The chemical problem at this site is that greasy and charged surfaces lie side by side. The target, a putative bacterial acetyltransferase, presents helices rich in aromatic residues, with carboxylates and lysines scattered along those helices and the neighboring strands and loops. A binder has to cover the rings without burying a charge that has no partner. Here the binder is a 126-residue nanobody.

Target sequence: MNSFISDISASEYQEVVDVWEPSVRATHDFLQEEDIAYFKPLILEHYLDAVQLKAWRDEKNKILGFSGVADGNLEMLFIHPDSRGKGIGKTLLEYSITYLNVTKVDVNEQNEQAVGFYLKQGFTQIGRSEKDPTGKPYPILHLQLNP

Starting nanobody: QVQLVESGGGPVEAGGSLRLSCAASGRGAEKFNLAWFRQAPGKEREFLSVLDGYDGSTSIADSVKGRFTMSRDPAKITVYLQMNGLKPEDTAVYYCAAGLAWLYVFDGPSRTFIDWGQGTQVTVSS

A model of the two together, with the target as the first chain:
Amino acid sequence: MNSFISDISASEYQEVVDVWEPSVRATHDFLQEEDIAYFKPLILEHYLDAVQLKAWRDEKNKILGFSGVADGNLEMLFIHPDSRGKGIGKTLLEYSITYLNVTKVDVNEQNEQAVGFYLKQGFTQIGRSEKDPTGKPYPILHLQLNP
Amino acid sequence: QVQLVESGGGPVEAGGSLRLSCAASGRGAEKFNLAWFRQAPGKEREFLSVLDGYDGSTSIADSVKGRFTMSRDPAKITVYLQMNGLKPEDTAVYYCAAGLAWLYVFDGPSRTFIDWGQGTQVTVSS
């Protein structure tokens, strides 16, 4: 497998969304078409500009996964479902830790797969919020690398 | 980019009340989470409340629950922070912020607020 981690330009934001959409459909069964339609323009117009983006690309330069980092926090980590199980998520995370100074990630407690992934990568729980940032009853685990 | 203009701050006596306003404008402003923060001198910025841009619900930080209430004008992109029973420790610059609308876009909620107002000073005297 050839790998290549590189920057993402604004002209590629639609390709990023084309990774995001199938990824969240595969992991968030409860999302409706109305939800997807609501978030797509926000991601394209605002979310991707708010983070430092990195792509993991195949040998044809196609984006198969991406990460987004802001202020030492890992804000985004999405892998196209057809490309899962190839270590792309681990590679993007390790890059983010090494070169982008990621030390923190917040994760929904109910997302047990993601929690397990970060704990296996050396993050430890340093806190818990009973509610998410919008005040909804979805607890958030605050994870930090080497606290 | 969402533009945010706070107003309604000023001096107030302990036990008094103020209502802060934040007028939001710009492309897509109605879809952003709109939040209130404050920052007292020498302290980190503190989250107070948020209106969810997706479903319109509001929530208030536990530290001010029962005294502060967030609401919005249904006819415009303006949110309010009603502050009752004010104490000297509420003295701070109060900021309106526009953040990423959260609904399972990430493995956890994004905490990135991307647009901030200039702030409005609240000074509570004893």

Each chain is numbered sequentially, with no antibody numbering scheme, and every change is made in the nanobody. All structures and effects on binding are computed, and none has been tested by experiment.

## F32Y in CDR1

With F32Y, the binder is predicted to grip the target worse. The phenylalanine lies against the target's helical L42 and H46, whereas the tyrosine variant cannot be placed reliably. The added hydroxyl may lack room or a partner, but there are no contacts to confirm that. F32 stays.

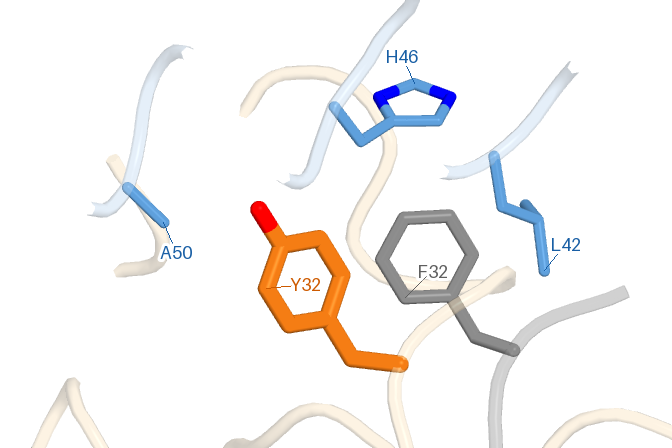
F32Y beside target L42, H46 and A50, with the old side chain gray, the new one orange and target residues blue. In every panel, a dashed line is a polar contact in that particular model; a bond that most other predictions lack is treated as absent in the text.

## Y104A in CDR3

For the Y104A variant, we'd expect weaker binding than the running best's. The tyrosine rests on H28 and F30 in a target loop, and with alanine the modeled pose becomes uncertain. A methyl group presumably cannot replace the surface that a ring offers these aromatic neighbors, so Y104 is kept.

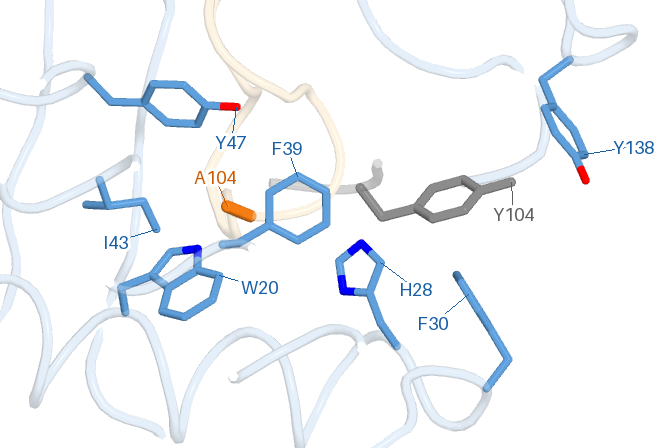
Y104A, laid onto the earlier design's pose, with target residues including H28, F30 and F39.

## Y54M in CDR2

Versus the running best, Y54M is predicted to be a much weaker binder. The tyrosine lies against target D35 and Y38, hydrogen bonds to D35, and makes a backbone hydrogen bond to Y38. Methionine yields no dependable pose. It has length but no donor for the carboxylate, which may be the trouble, and it is dropped.

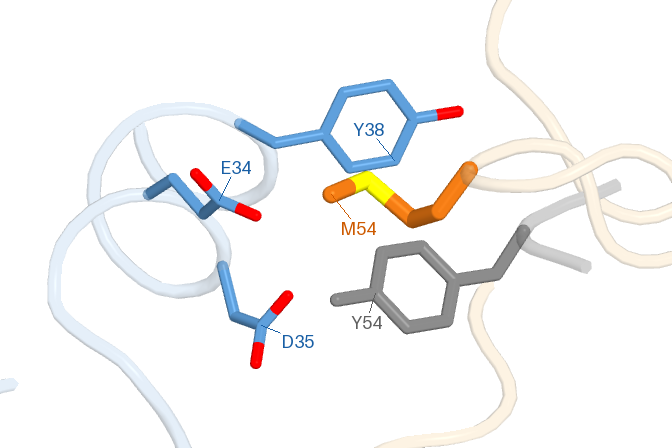
Y54M near target E34, D35 and Y38.

## L103R in CDR3

For the L103R variant, predicted binding improves. The leucine makes no consistent contact, while arginine reaches a target loop, forms a salt bridge with D132 and lies along K136 and Y138. Its length and charge seem to gain more than the nearby positive charge of K136 costs. This variant becomes the running best.

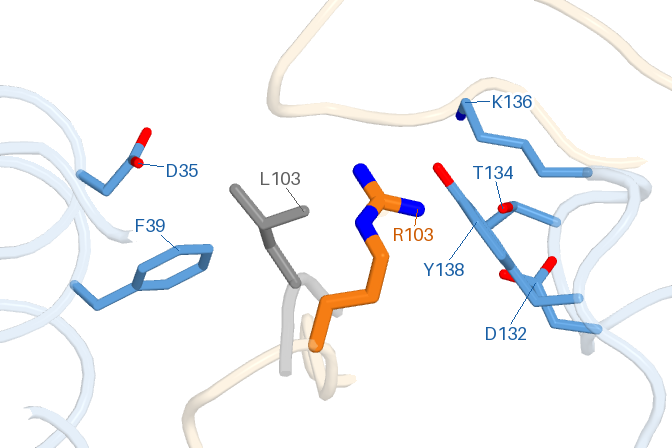
L103R with target residues including D132, K136 and Y138.

## Y54R in CDR2

With Y54R present, the binder's hold is expected to stay about the same. Arginine still lies against target D35 and Y38, and a salt bridge to D35 replaces the tyrosine's hydrogen bonds. Elsewhere, binder F106 and P109 gain contacts, while G53, D107 and S110 lose hydrogen bonds. A long side chain with a flat donor group appears able to stand in for tyrosine, but without an advantage Y54 remains.

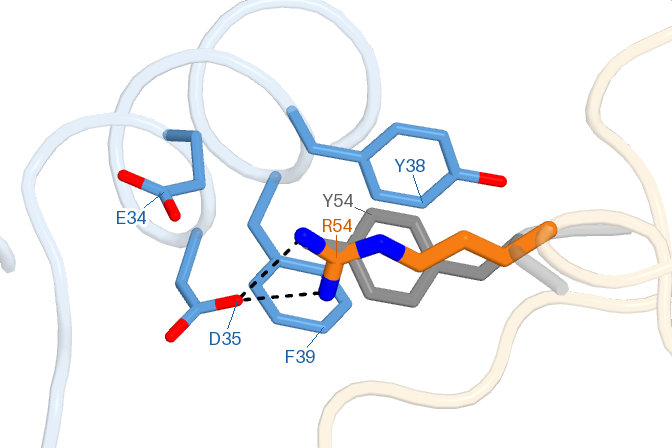
Y54R alongside target E34, D35, Y38 and F39.

## Y54S in CDR2

With Y54S, the modeled grip is far worse. The tyrosine's contacts with target D35 and Y38 give way to a complex with no trustworthy pose. Serine has a hydroxyl, but is probably too short to deliver it to D35 or to cover Y38. The change is discarded.

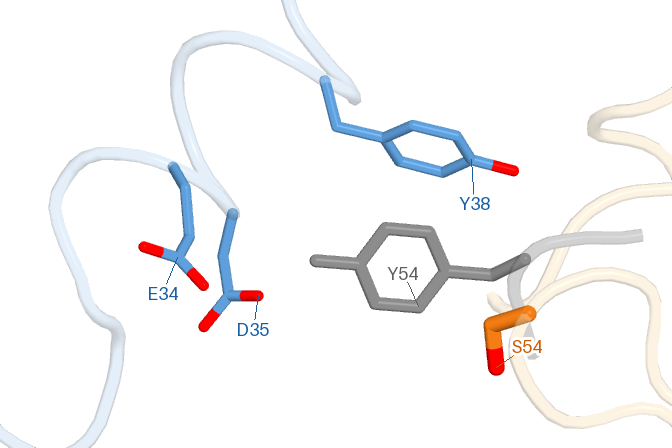
Y54S with target E34, D35 and Y38.

## Y54L in CDR2

For Y54L, we'd expect much weaker binding than the running best's. Again the pose is unresolved, and leucine cannot supply the tyrosine's hydrogen bond to target D35. Together, the substitutions here suggest that the position needs both reach and a donor, which tyrosine and arginine have and methionine, serine and leucine do not combine. Y54 stays.

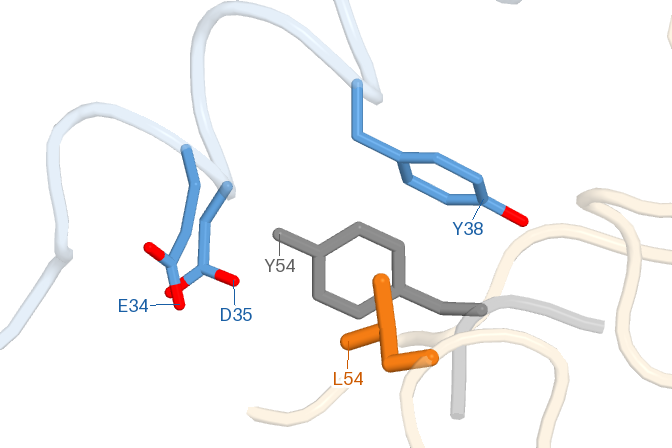
Y54L next to target E34, D35 and Y38.

## G28D in CDR1

Versus the running best, the G28D variant is predicted to be the stronger binder. Glycine has no lasting contact, but aspartate touches target L42 and hydrogen bonds to H46, whose imidazole is a natural partner for a carboxylate. Binder Y54 and V105 also gain contacts with target F39 and W20, and binder D107 switches its hydrogen bond from Y118 to N111. The extra foothold on the helix plausibly explains the gain, and G28D is carried forward with L103R.

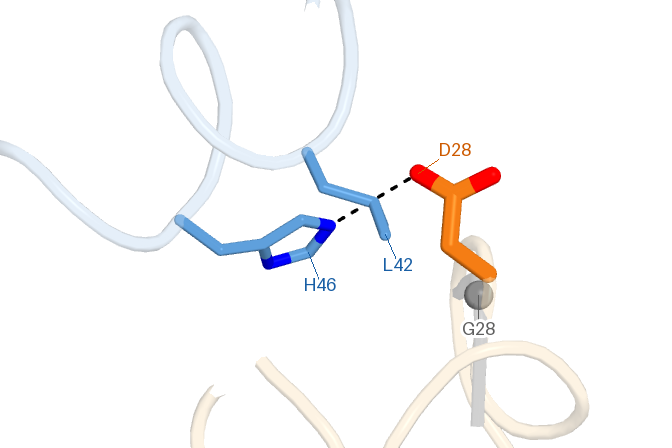
G28D beside target L42 and H46.

## W102Y in CDR3

For the W102Y variant, computed binding is essentially unchanged. Tryptophan only grazes target N108 and D132, while tyrosine settles against F39. Binder A101 loses its own contact with F39, and small gains appear elsewhere, so this looks like a redistribution of packing that suits either ring. W102 is retained.

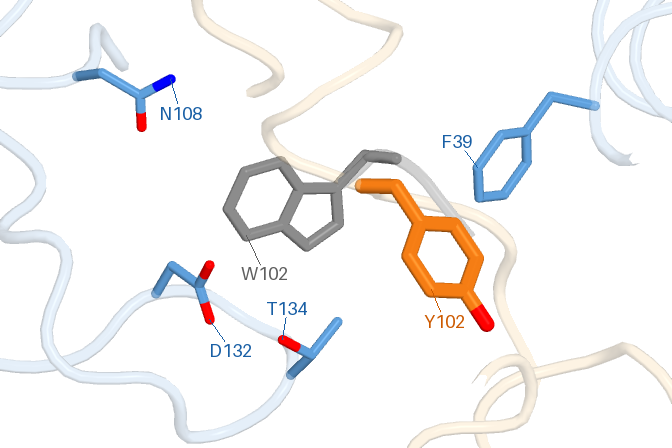
W102Y among target F39, N108, D132 and T134.

## L100R in CDR3

With L100R in place, the hold is expected to loosen. Like leucine, arginine contacts target Y47, and it adds a salt bridge to E75. Binder F32 and V105 pick up Y47, though V105 loses its packing against W20. The contacts alone do not explain the decline; perhaps the salt bridge fails to repay the cost of removing water from a charge in this aromatic patch. L100 stays.

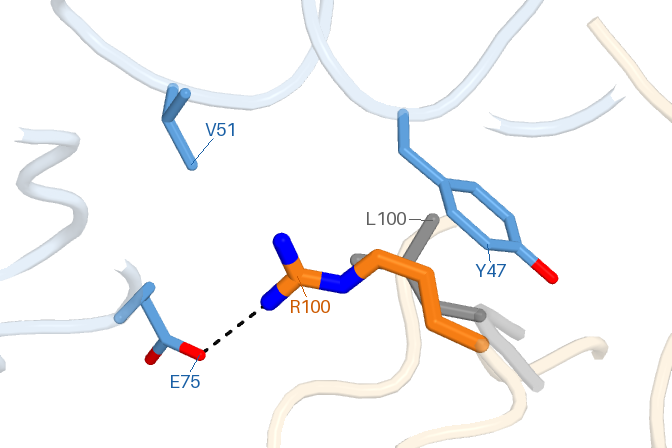
L100R with target Y47, V51 and E75.

## P109A in CDR3

With P109A, the binder is predicted to grip about as well as before. Proline rests on target D106, whereas alanine only brushes D106, P133 and I140. Binder L100 and W102 gain contacts as R27 and V105 lose backbone hydrogen bonds. The proline ring seems dispensable, but alanine brings no benefit and is not adopted.

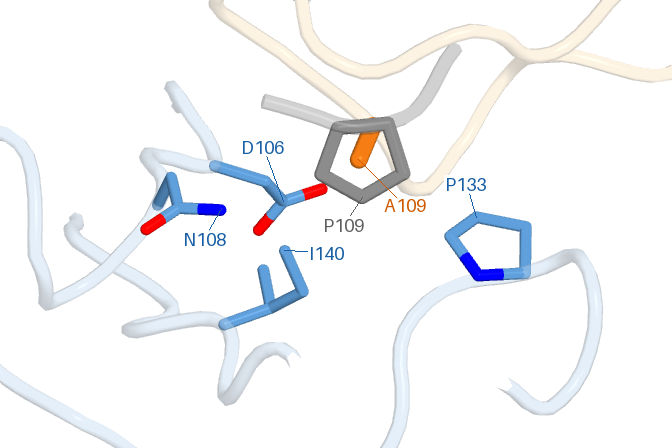
P109A near target D106, N108, P133 and I140.

## D107E in CDR3

For D107E, we'd expect binding on par with the running best's. Aspartate hydrogen bonds to target N111. The longer glutamate instead lies against target M76, V105 and Y118 and pairs its backbone with that of E75, while binder V105 loses its backbone hydrogen bond to W20. These exchanges apparently cancel, and D107 remains.

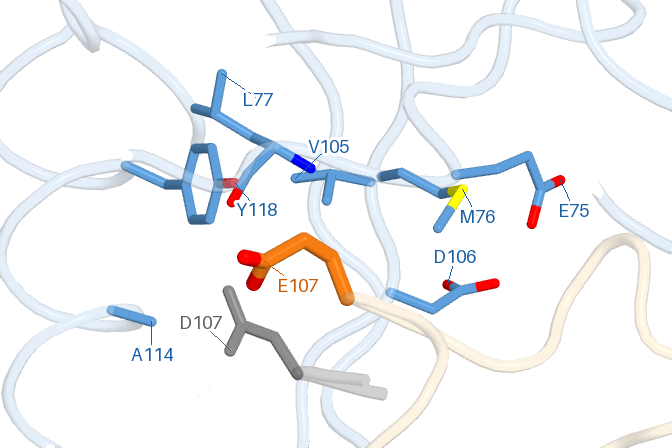
D107E with target residues including E75, M76, V105 and Y118.

## G108N in CDR3

Versus the running best, G108N is the stronger binder in the predictions. Glycine makes only glancing contact with the target strand at D106 and V107. Asparagine rests against target V105 and hydrogen bonds to Y118, and binder R27, S59 and W102 gain contacts while A101 loses one. A small neutral amide probably suits this spot because it can meet the tyrosine hydroxyl without adding charge near the acidic strands. G108N joins the running best.

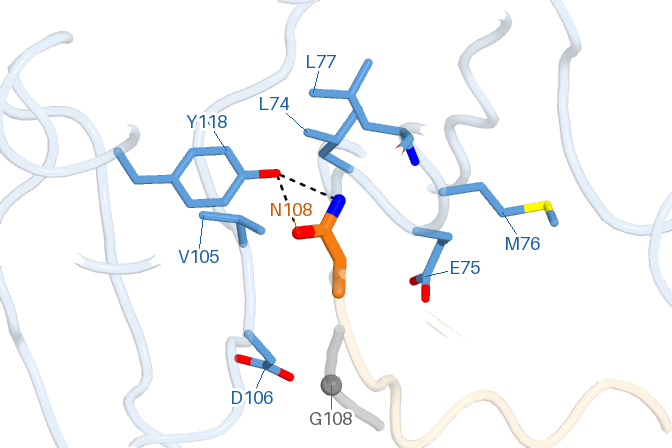
G108N with target residues including V105, D106 and Y118.

## R103F in CDR3

For the R103F variant, predicted binding deteriorates. In the current model the arginine's only steady contact is with target Y138, and phenylalanine keeps it. However, binder Y104 loses target F30, and S59 loses G135. Since leucine also does worse than arginine, a flexible, charged side chain seems to suit this loop better than a hydrophobic one, although the earlier D132 salt bridge is not a constant feature. R103 is kept.

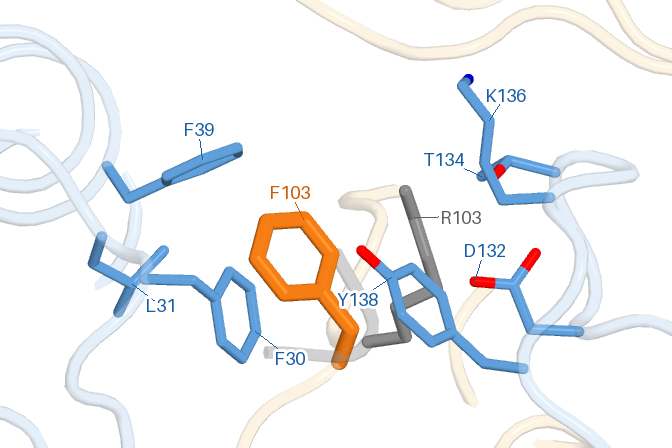
R103F with target residues including F30, D132, K136 and Y138.

## S59F in CDR2

With S59F present, the modeled hold loosens. Serine touches target G135, and phenylalanine extends that contact to K131. Meanwhile, binder D52 loses its packing with T134 and S57 loses its hydrogen bond to K136. The bulky ring may disturb the fit of CDR2 against this polar loop, so S59 stays.

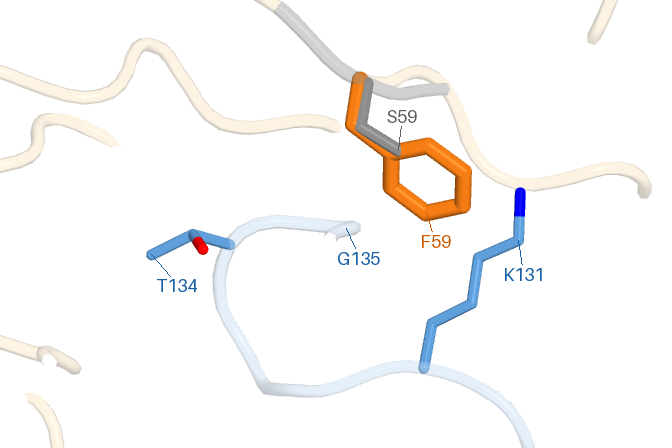
S59F beside target K131, T134 and G135.

## K31N in CDR1

With K31N, the binder is expected to grip worse. Both residues lie against target Y38 and L42 and make a backbone hydrogen bond to Y38, and asparagine even adds another hydrogen bond to that tyrosine. The contacts leave the loss unexplained, though lysine's longer chain or its charge near an acidic helix could matter. K31 is retained.

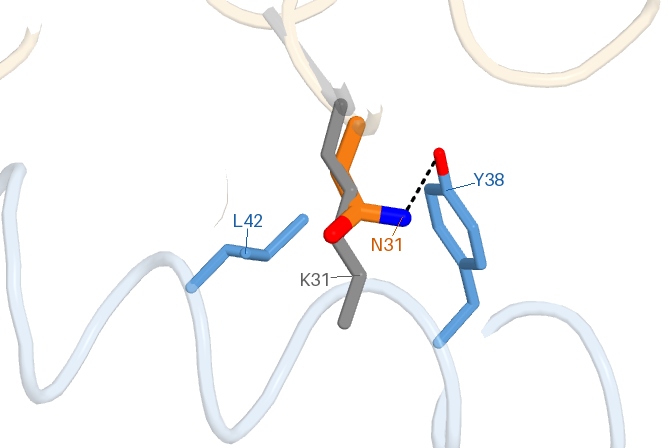
K31N against target Y38 and L42.

## N33H in CDR1

For N33H, we'd expect weaker binding than the running best's. Asparagine only skims target T134, while histidine makes fuller contact with it. Several CDR3 residues gain interactions with target Y47, but binder D52 loses T134, G53 loses its backbone hydrogen bond to Y38, and V105 loses packing with W20. The larger ring may displace useful neighbors, and N33 stays.

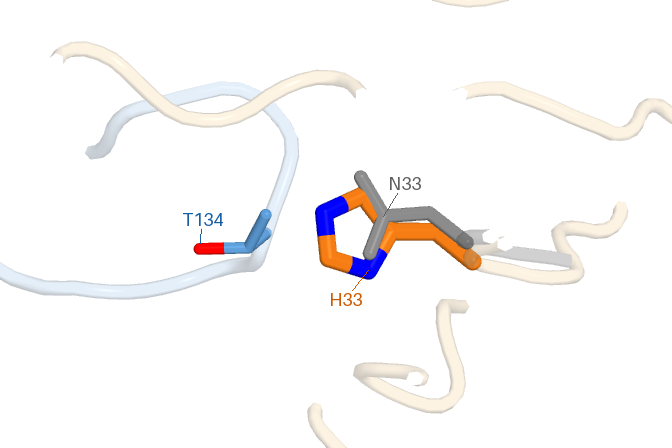
N33H next to target T134.

## The resulting design

The best design overall is G28D+L103R+G108N. It has a confidently modeled interface and is predicted to bind much better than the starting nanobody.

Final nanobody: QVQLVESGGGPVEAGGSLRLSCAASGRDAEKFNLAWFRQAPGKEREFLSVLDGYDGSTSIADSVKGRFTMSRDPAKITVYLQMNGLKPEDTAVYYCAAGLAWRYVFDNPSRTFIDWGQGTQVTVSS

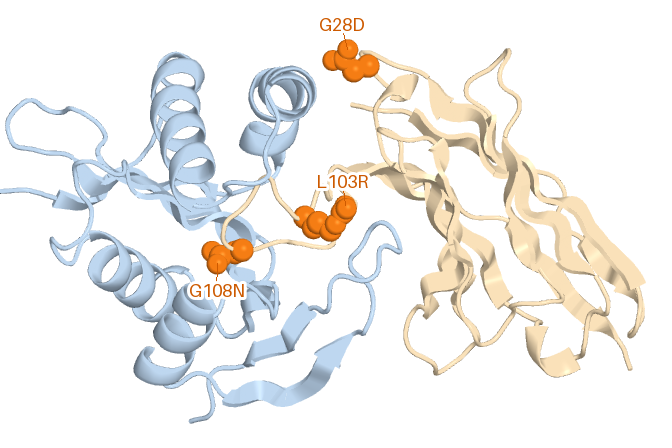
The whole final complex, with the target pale blue, the binder pale orange and side chains that differ from the start as orange spheres.

## What the target asks of a binder

The predictions favor hydrophobic cover for the target's aromatic surface: binder F32 against H46, L100 against L42, H46 and Y47, and Y104 against F30 and L31. Binder V105 and F106 extend that cover over W20, F39, Y47 and M76, although neither was varied. Position 54 is the most sensitive one tested and appears to need a long donor, tyrosine or arginine, that reaches target D35 while lying against Y38.

Around this core, the models favor polar side chains at positions that initially made little contact: aspartate at 28 for target H46, arginine at 103 beside Y138, and asparagine at 108 for Y118. They also prefer lysine to asparagine at 31, and modest side chains at 33 and 59, where binder D52, D55 and S57 engage the loop carrying K136. Positions 102, 107 and 109 tolerate the alternatives tried.

The predictions argue against short or donor-free residues at 54, trimming the ring at 104, a hydroxyl at 32, arginine at 100, hydrophobic residues at 103 and rings at 33 or 59. They favor a new contact chiefly when it leaves the surrounding fit intact, since an extra salt bridge or hydrogen bond does not by itself ensure stronger modeled binding.